Scientist: The target is a DUF3368 domain-containing protein from unclassified Ignavibacteria.

Target sequence: MEVIINSSPLISLAILDRLHLLNDLFEKVFIAKSVFNEVTGIEKPFSERLKFFATDLIIKAENRIAVNILSKEIDLGEAETIIIALEKKLPCIILDDYKARKYAQLNGLKVIGTIGVLIKAKQIGKITNVKNELDVLIKNKIRISESLYNKALVLSNET

Starting minibinder: EKEIKIKVTVDGKTYERTLNPKKGILFIFSGDKVYVFISKDDKLKLELSDSKGKLSSAELDLSNLSSLELSEEQLKKLEEEFKKN

Here is the predicted structure of the unmutated complex.
Amino acid sequence: MEVIINSSPLISLAILDRLHLLNDLFEKVFIAKSVFNEVTGIEKPFSERLKFFATDLIIKAENRIAVNILSKEIDLGEAETIIIALEKKLPCIILDDYKARKYAQLNGLKVIGTIGVLIKAKQIGKITNVKNELDVLIKNKIRISESLYNKALVLSNET
Amino acid sequence: EKEIKIKVTVDGKTYERTLNPKKGILFIFSGDKVYVFISKDDKLKLELSDSKGKLSSAELDLSNLSSLELSEEQLKKLEEEFKKN
């Protein structure tokens, strides 16, 4: 399955030192050029690790008008990610932001988030505990609501 | 709230989507063209563009609609009407 991934899930996986999970779960991962620029900019904390992982995965949306239209509602990286998925007819997109997820779903895309990636990784035996991964994200200032945290543990059978 | 069913046929392929008439954006890609359906405040703006830029647009009132169906023939006529006047 081919997928495209946005900034927030990339940063979260970099925090966990788990970018390799994307290669375990998916046949091909794309990263929008604007997302790459956002996460590898000067003074970004994971720039070198993300450059090493992402250099051969970068792609641009062809229809810049469509990107511009959607970027009035959501961030540029999110907009380009969605437009690439539609242009390439990708079945699935990796997004965390609620508003961006709604626009992707409206346009017929299946959406998974960072937590969905972690649950899938546990299901194939690549991580042992989703809880431990979430605790690392929280320690590193990633906001995860108590409701979402508990739901993730239920879905991963870690209650 | 209220959602409108949209059925659009372009280049022999039919797309079915649901749109909130208060706010929504749909994209249908066919070849180098994209059909963009933008809803806001019970109005639907249809824009056709290619990789070089916006080609044309039209607007529809959604206030009393539960569904909208646009055939390939209707889209072709809209494209012809949207060409430069």

All structures and binding effects here are computed, not measured.

What happens to binding if we go with Leu46Ile/Ser51Thr in the binder?

Colleague: It is predicted to improve, so this becomes the parent sequence. Loop residue Ser51 only grazes the target's Glu62 and Asn63, whereas Thr51 rests against Glu62, perhaps helped by its extra methyl group. Position 46, on strand 5, has no steady target contact either way, though neither substitution is tested alone.

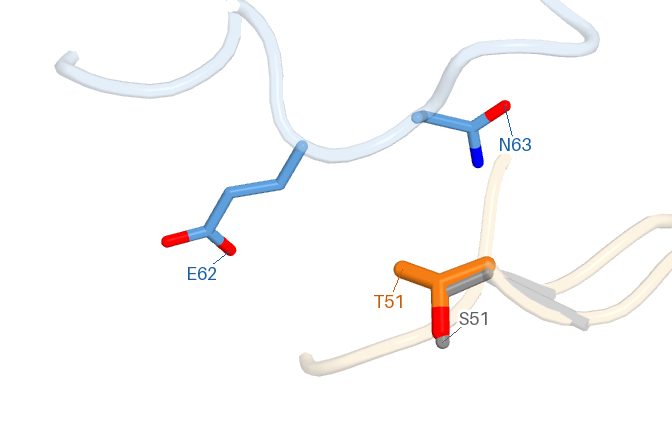
Ser51Thr, with the old side chain in gray, the new one in orange, and target Glu62 and Asn63 in blue. Here and below, any dashes link polar atoms that lie close in one sampled model; the text follows the consensus of the predictions, so the two can differ.

Scientist: Before I put Gly24Val/Phe29His on the order sheet, does it hurt binding?

Colleague: Yes, predicted binding suffers badly, and the parent sequence stays. On strand 3, Gly24 brushes target Leu106, and Phe29 lies against target Leu86 and Glu87. The variant cannot be placed reliably. A more polar ring may suit that patch poorly, or valine may not fit where glycine does.

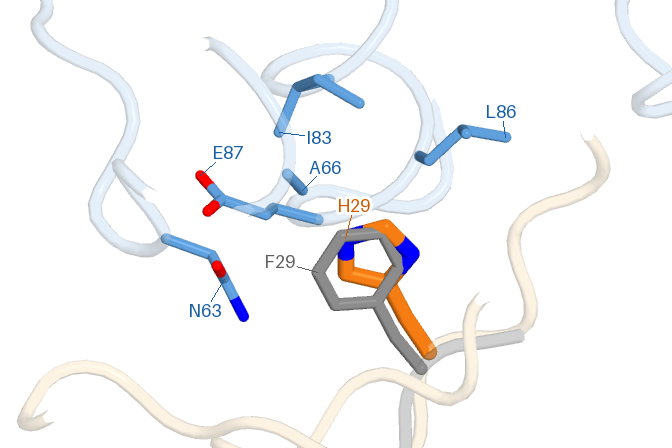
Phe29His, shown with target Ile83, Leu86 and Glu87.

Scientist: What would you expect Leu48Ala/Asp50Lys to do to the strength of binding?

Colleague: Probably weaken it, so we leave it behind. On strand 5, Lys50 loses aspartate's faint contact with target Asn63 and Ile65. Position 48 has no steady target contact before or after, but alanine might support the binder's fold less well. Other binder residues gain contacts with target Ile83, Leu106 and Gly108, so the interface offers no clear explanation.

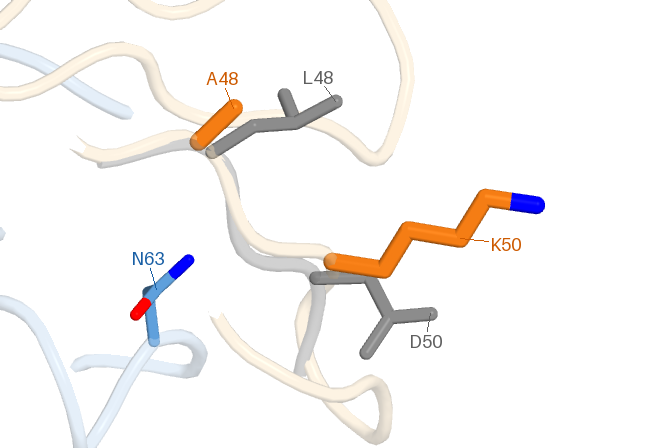
Leu48Ala/Asp50Lys, shown with target Asn63.

Scientist: Does Ile25Thr/Ser49His weaken the interaction?

Colleague: Yes, the modelled interaction weakens, and the parent sequence stands. Ile25, on strand 3, nestles against target Ile69 and Tyr103. The smaller, polar threonine keeps only the backbone hydrogen bond to target Asn107. That loss may outweigh the gains, which include His49 on strand 5 reaching target Ile65 and Ile69, where serine only skims Asn63 and Ile65.

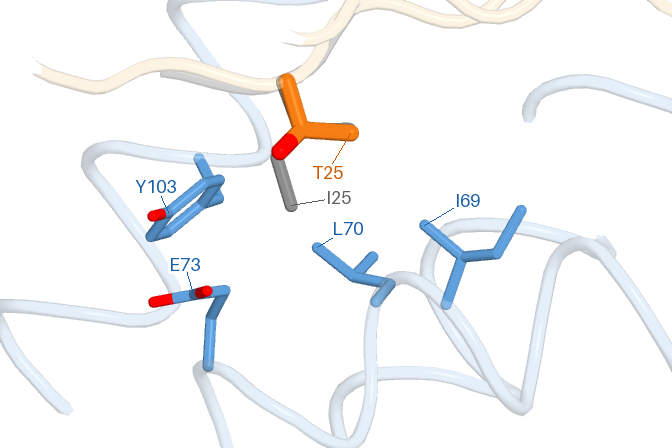
Ile25Thr, shown with target Ile69, Leu70 and Tyr103.

Scientist: Say what Leu26Lys/Phe29Asn does to the interaction.

Colleague: It loosens it greatly in the prediction, so neither substitution stays. Leu26 normally meets target Leu106, and Phe29 covers target Leu86 and Glu87. No dependable bound arrangement emerges for the variant, plausibly because charged and polar groups replace hydrophobic ones facing those leucines.

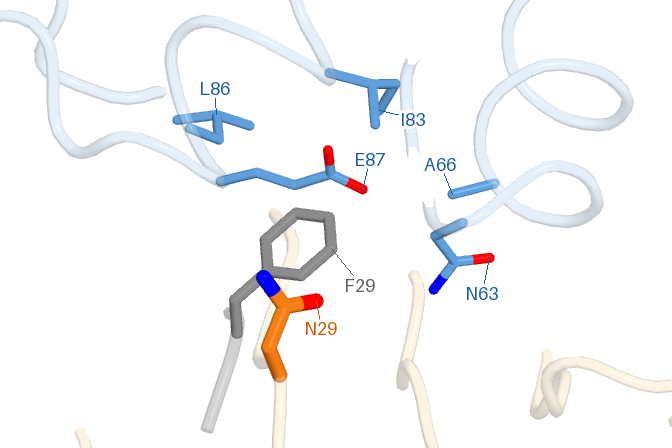
Phe29Asn, shown with target Ile83, Leu86 and Glu87.

Scientist: Is binding preserved, improved, or reduced following Phe29Ile/Thr51Gln?

Colleague: Reduced, by prediction, so we keep the parent sequence. Ile29 still meets target Leu86 and Glu87, Gln51 hydrogen-bonds to target Glu62 instead of resting against it, and binder Val34 gains contact with target Asn63. These contacts don't explain the decline, though a branched side chain may cover the patch less well than a flat ring.

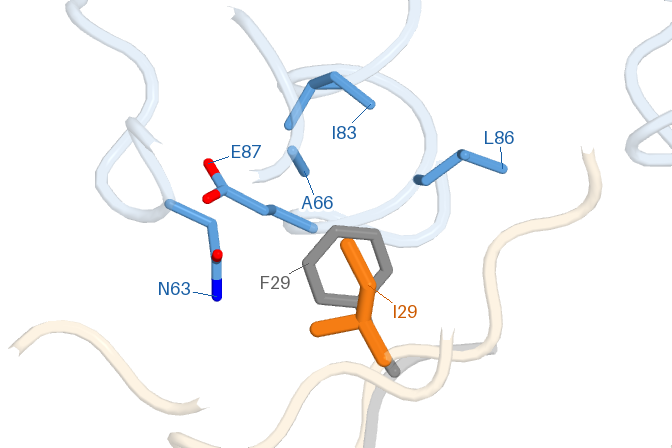
Phe29Ile, shown with target Ile83, Leu86 and Glu87.

Scientist: What happens to binding if this step is Ile25Leu/Asp50Glu?

Colleague: Computed binding gets weaker, and the pair is dropped. Leu25 keeps isoleucine's contacts and adds target Leu70. Position 50 goes from a glancing touch to a backbone hydrogen bond with target Asn63. Further hydrogen bonds appear, and binder Lys23 no longer sits near the like-charged target Lys99. All that looks favorable, so the contacts leave this outcome unexplained.

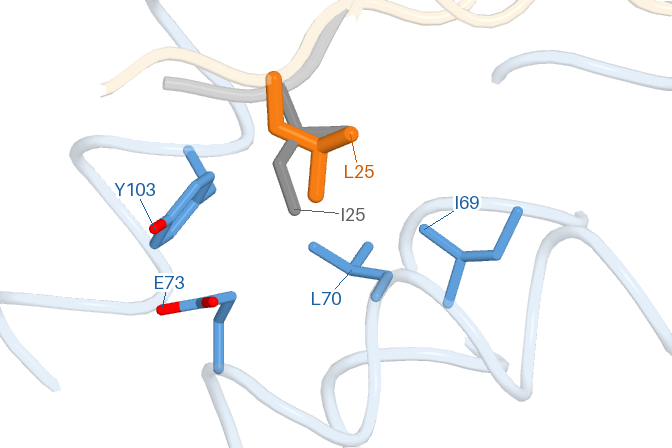
Ile25Leu, shown with target Ile69, Leu70 and Tyr103.

Scientist: Before I order Ile25Met/Phe27Gln, tell me: does it hurt binding?

Colleague: Yes, severely in the prediction, so the parent sequence stays. Phe27, on strand 3, sits among target Ala66, Leu70, Ile83 and Leu86, while Ile25 covers target Ile69 and Tyr103. The variant's placement is too uncertain to read contacts from. Polar glutamine probably suits that hydrophobic pocket poorly, though flexible methionine may contribute.

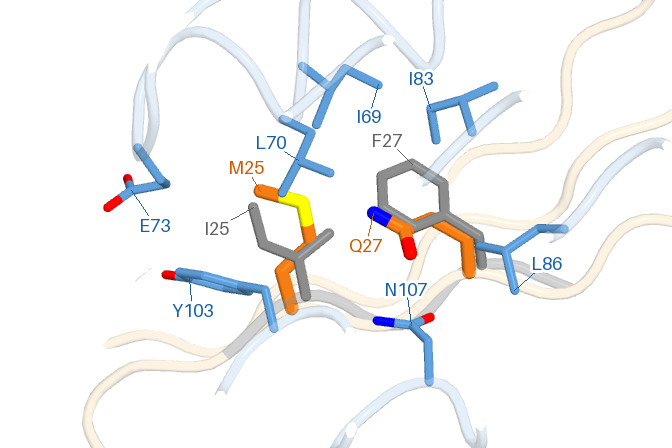
Ile25Met/Phe27Gln laid onto the parent sequence's pose, with target Ile69, Leu70, Ile83, Leu86 and Tyr103.

Scientist: What would you expect Arg17Phe/Phe27Leu to do to binding, if anything?

Colleague: Probably weaken it greatly, so it isn't carried forward. Arg17, on strand 2, lies against target Asn107 and hydrogen-bonds to its backbone, a bond phenylalanine's side chain cannot make. Leucine also offers less bulk to the pocket around Phe27. Either could matter, but there is no trustworthy model of this variant bound.

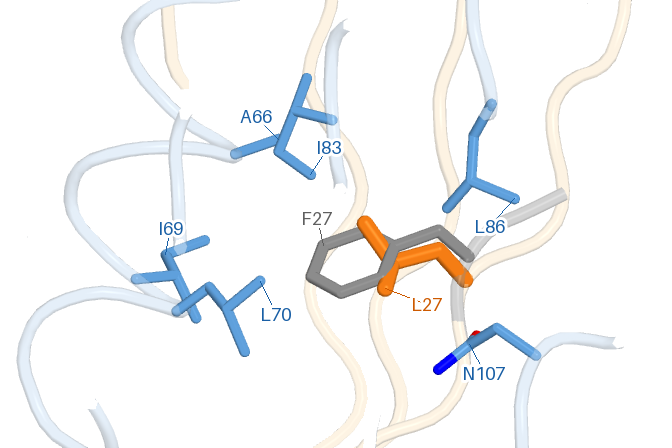
Phe27Leu, shown with target Ala66, Leu70, Ile83 and Leu86.

Scientist: Does Phe27Leu/Ile38Thr weaken the interaction between binder and target?

Colleague: Yes, the predicted interaction weakens sharply, and we discard the pair. Leu27 retains target Ala66, Ile83 and Leu86 and the backbone hydrogen bond to Asn107, but loses Leu70. On strand 4, position 38 only brushes target Ile69 either way. Binder Ile25 also loses Ile69, while Phe29 gains target Ile83. Poorer coverage of the target's Ile69 and Leu70 may be the cost.

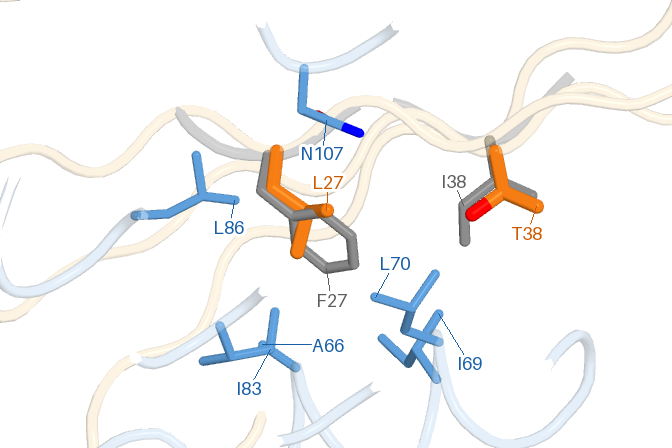
Phe27Leu/Ile38Thr, shown with target Ala66, Ile69, Leu70 and Ile83.

Scientist: Say what Arg17Leu/Phe29Trp does to the interaction with the target.

Colleague: It is predicted to loosen it, leaving the parent sequence in place. Trp29 keeps target Leu86 and Glu87 and adds Ile83. Leu17, however, gives up arginine's hydrogen bond and contact with target Asn107, and hardly reaches Leu106. The larger ring may fail to compensate, or may itself fit less well.

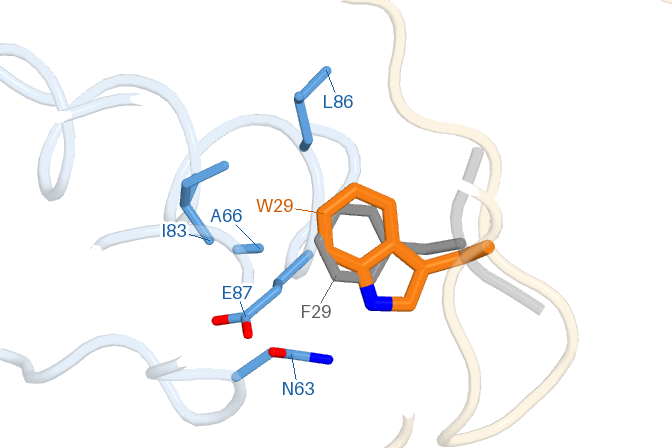
Phe29Trp, shown with target Ile83, Leu86 and Glu87.

Scientist: Is binding preserved, improved, or reduced following Arg17Lys/Ile25Val?

Colleague: Greatly reduced in the model, so neither is kept. Both positions retain their hydrogen bonds to target Asn107, but Lys17 no longer lies against that residue, and Val25 keeps target Tyr103 while losing Ile69. Charge and hydrophobic character are conserved, which suggests that shape and reach matter.

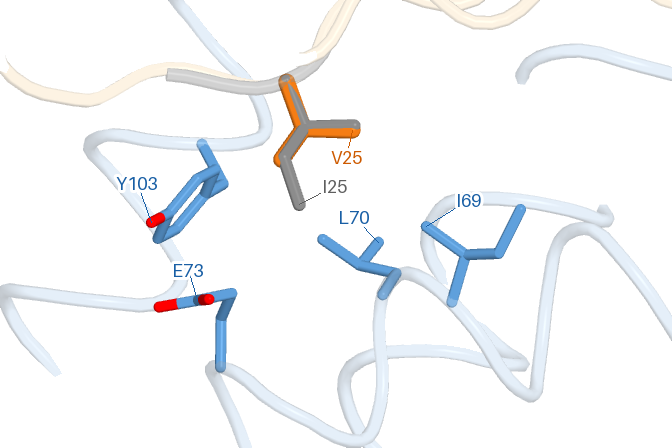
Ile25Val, shown with target Ile69, Leu70 and Tyr103.

Scientist: What happens to binding if we go with Leu19Phe/Ser49Glu?

Colleague: Predicted binding gets weaker, so the parent sequence stands. Phe19, on strand 2, firms up a marginal contact with target Leu106, and Glu49 does likewise with target Ile65. Binder Arg17 gains target Gly108, but binder Leu26 loses Leu106. The new ring may merely displace an existing contact, and a charge beside Ile65 may be unfavorable.

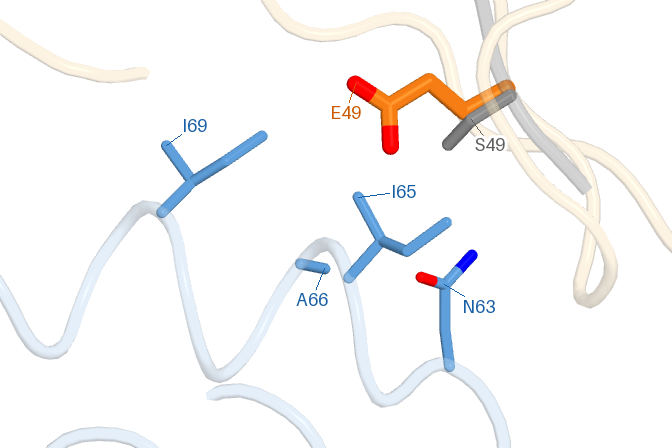
Ser49Glu, shown with target Asn63, Ile65 and Ile69.

Scientist: Before Val36Ile/Ser49Ala goes on the order sheet, does it hurt binding?

Colleague: No, it is predicted to help, and this becomes the parent sequence. On strand 4, Ile36 keeps valine's contact with target Ile69 and extends to Ala66. Ala49 settles against target Ile65 and makes a backbone hydrogen bond to Asn63, residues that serine only skims. Binder Leu55 also gains Ile65. Modest increases in hydrophobicity seem to suit this helix, though the step cannot separate the substitutions.

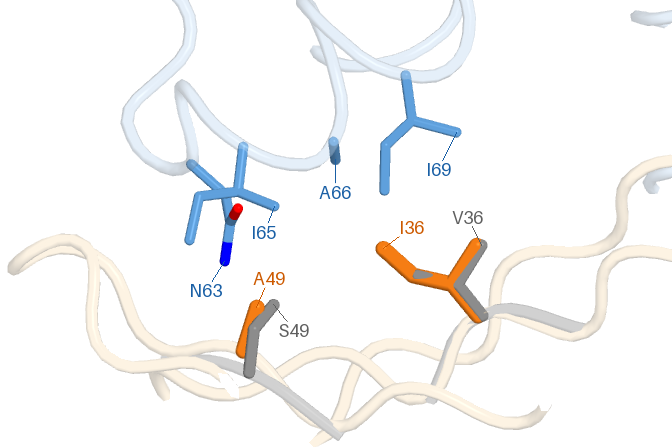
Val36Ile/Ser49Ala, shown with target Asn63, Ile65, Ala66 and Ile69.

Scientist: What would you expect Glu1Met/Asn85Gln to do to the strength of binding?

Colleague: Probably nothing, so the parent sequence is unchanged. These positions are the binder's two ends, and neither has a lasting contact with the target before or after.

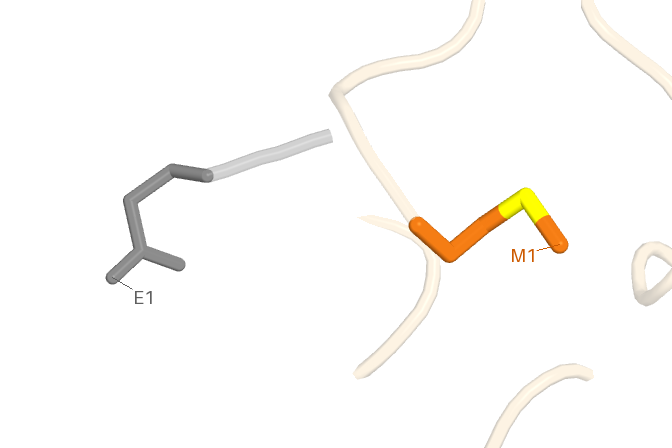
Glu1Met, with the old binder laid onto the new pose and no target residue close enough to draw.

Scientist: Does Phe27Leu/Asp32Asn weaken the interaction?

Colleague: Yes, the computed interaction weakens, and we leave the pair out. Loop position 32 just grazes target Asn63 with either side chain. Leu27 again loses target Leu70 while keeping its other contacts, making an underfilled pocket the likelier cause.

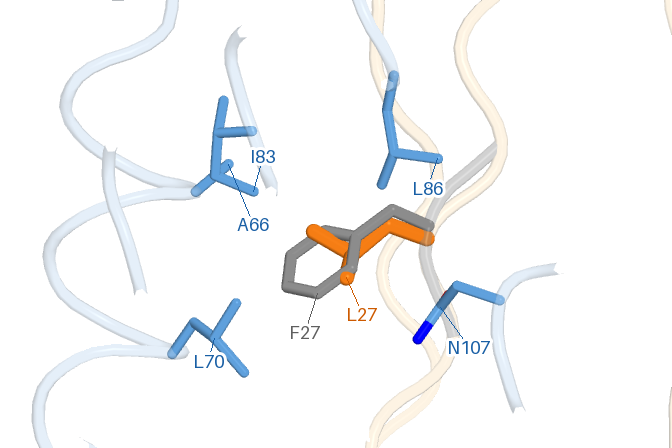
Phe27Leu, shown with target Ala66, Leu70, Ile83 and Leu86.

Scientist: Say what Phe27Leu/Lys54Leu does to the interaction.

Colleague: It loosens the modelled interaction, so it isn't adopted. Position 54, on strand 6, stays at the fringe of target Ile65, while neighboring binder Leu55 loses its contact there. Leu27 once more misses target Leu70. That recurring loss suggests the pocket prefers phenylalanine, although Phe27Leu never appears alone.

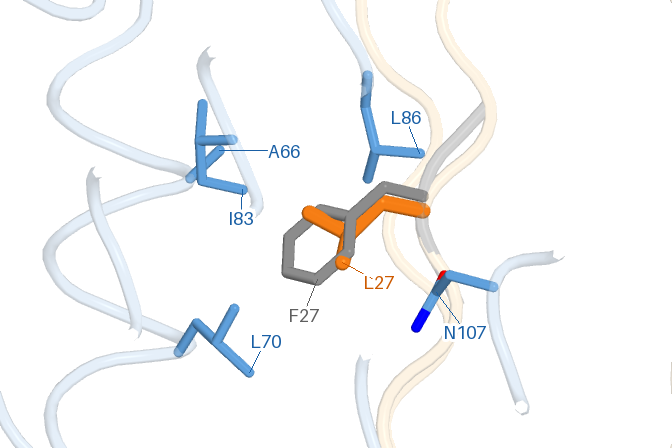
Phe27Leu, shown with target Ala66, Leu70, Ile83, Leu86 and Asn107.

Scientist: Which design comes out best overall?

Colleague: The one carrying Val36Ile/Leu46Ile/Ser49Ala/Ser51Thr. It is predicted to bind better than the starting design, and its interface is modelled with confidence.

Final sequence: EKEIKIKVTVDGKTYERTLNPKKGILFIFSGDKVYIFISKDDKLKIELADTKGKLSSAELDLSNLSSLELSEEQLKKLEEEFKKN

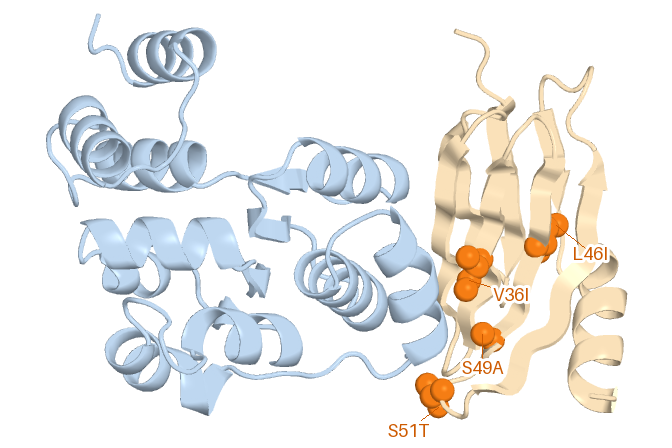
The whole final complex, with the target in pale blue, the binder in pale orange, and side chains that differ from the start as orange spheres.

Scientist: So what does this target want from a binder?

Colleague: The predictions favor a hydrophobic strand 3, with backbone hydrogen bonds from binder positions 25 and 27 to target Asn107. They favor isoleucine at 25 against target Ile69 and Tyr103, leucine at 26 against target Leu106, phenylalanine at 27 reaching across its pocket to target Leu70, and phenylalanine at 29 over target Leu86 and Glu87. Alongside, binder Arg17 both contacts and hydrogen-bonds to Asn107. Binder Lys23 forms a salt bridge with target Glu73, though its importance is untested.

Around that core, the predicted gains come with small changes: isoleucine at 36 and alanine at 49 against the target helix bearing Ile65, Ala66 and Ile69, and threonine at 51 beside target Glu62.

Because the substitutions come in pairs, each preference is an inference. Still, the predictions argue against polar replacements in the strand 3 core, bulky or charged residues at 49, and even conservative swaps at 17, 25, 27 and 29. Extra contacts alone don't ensure better predicted binding, and the favored designs keep that core intact while refining the fit around it.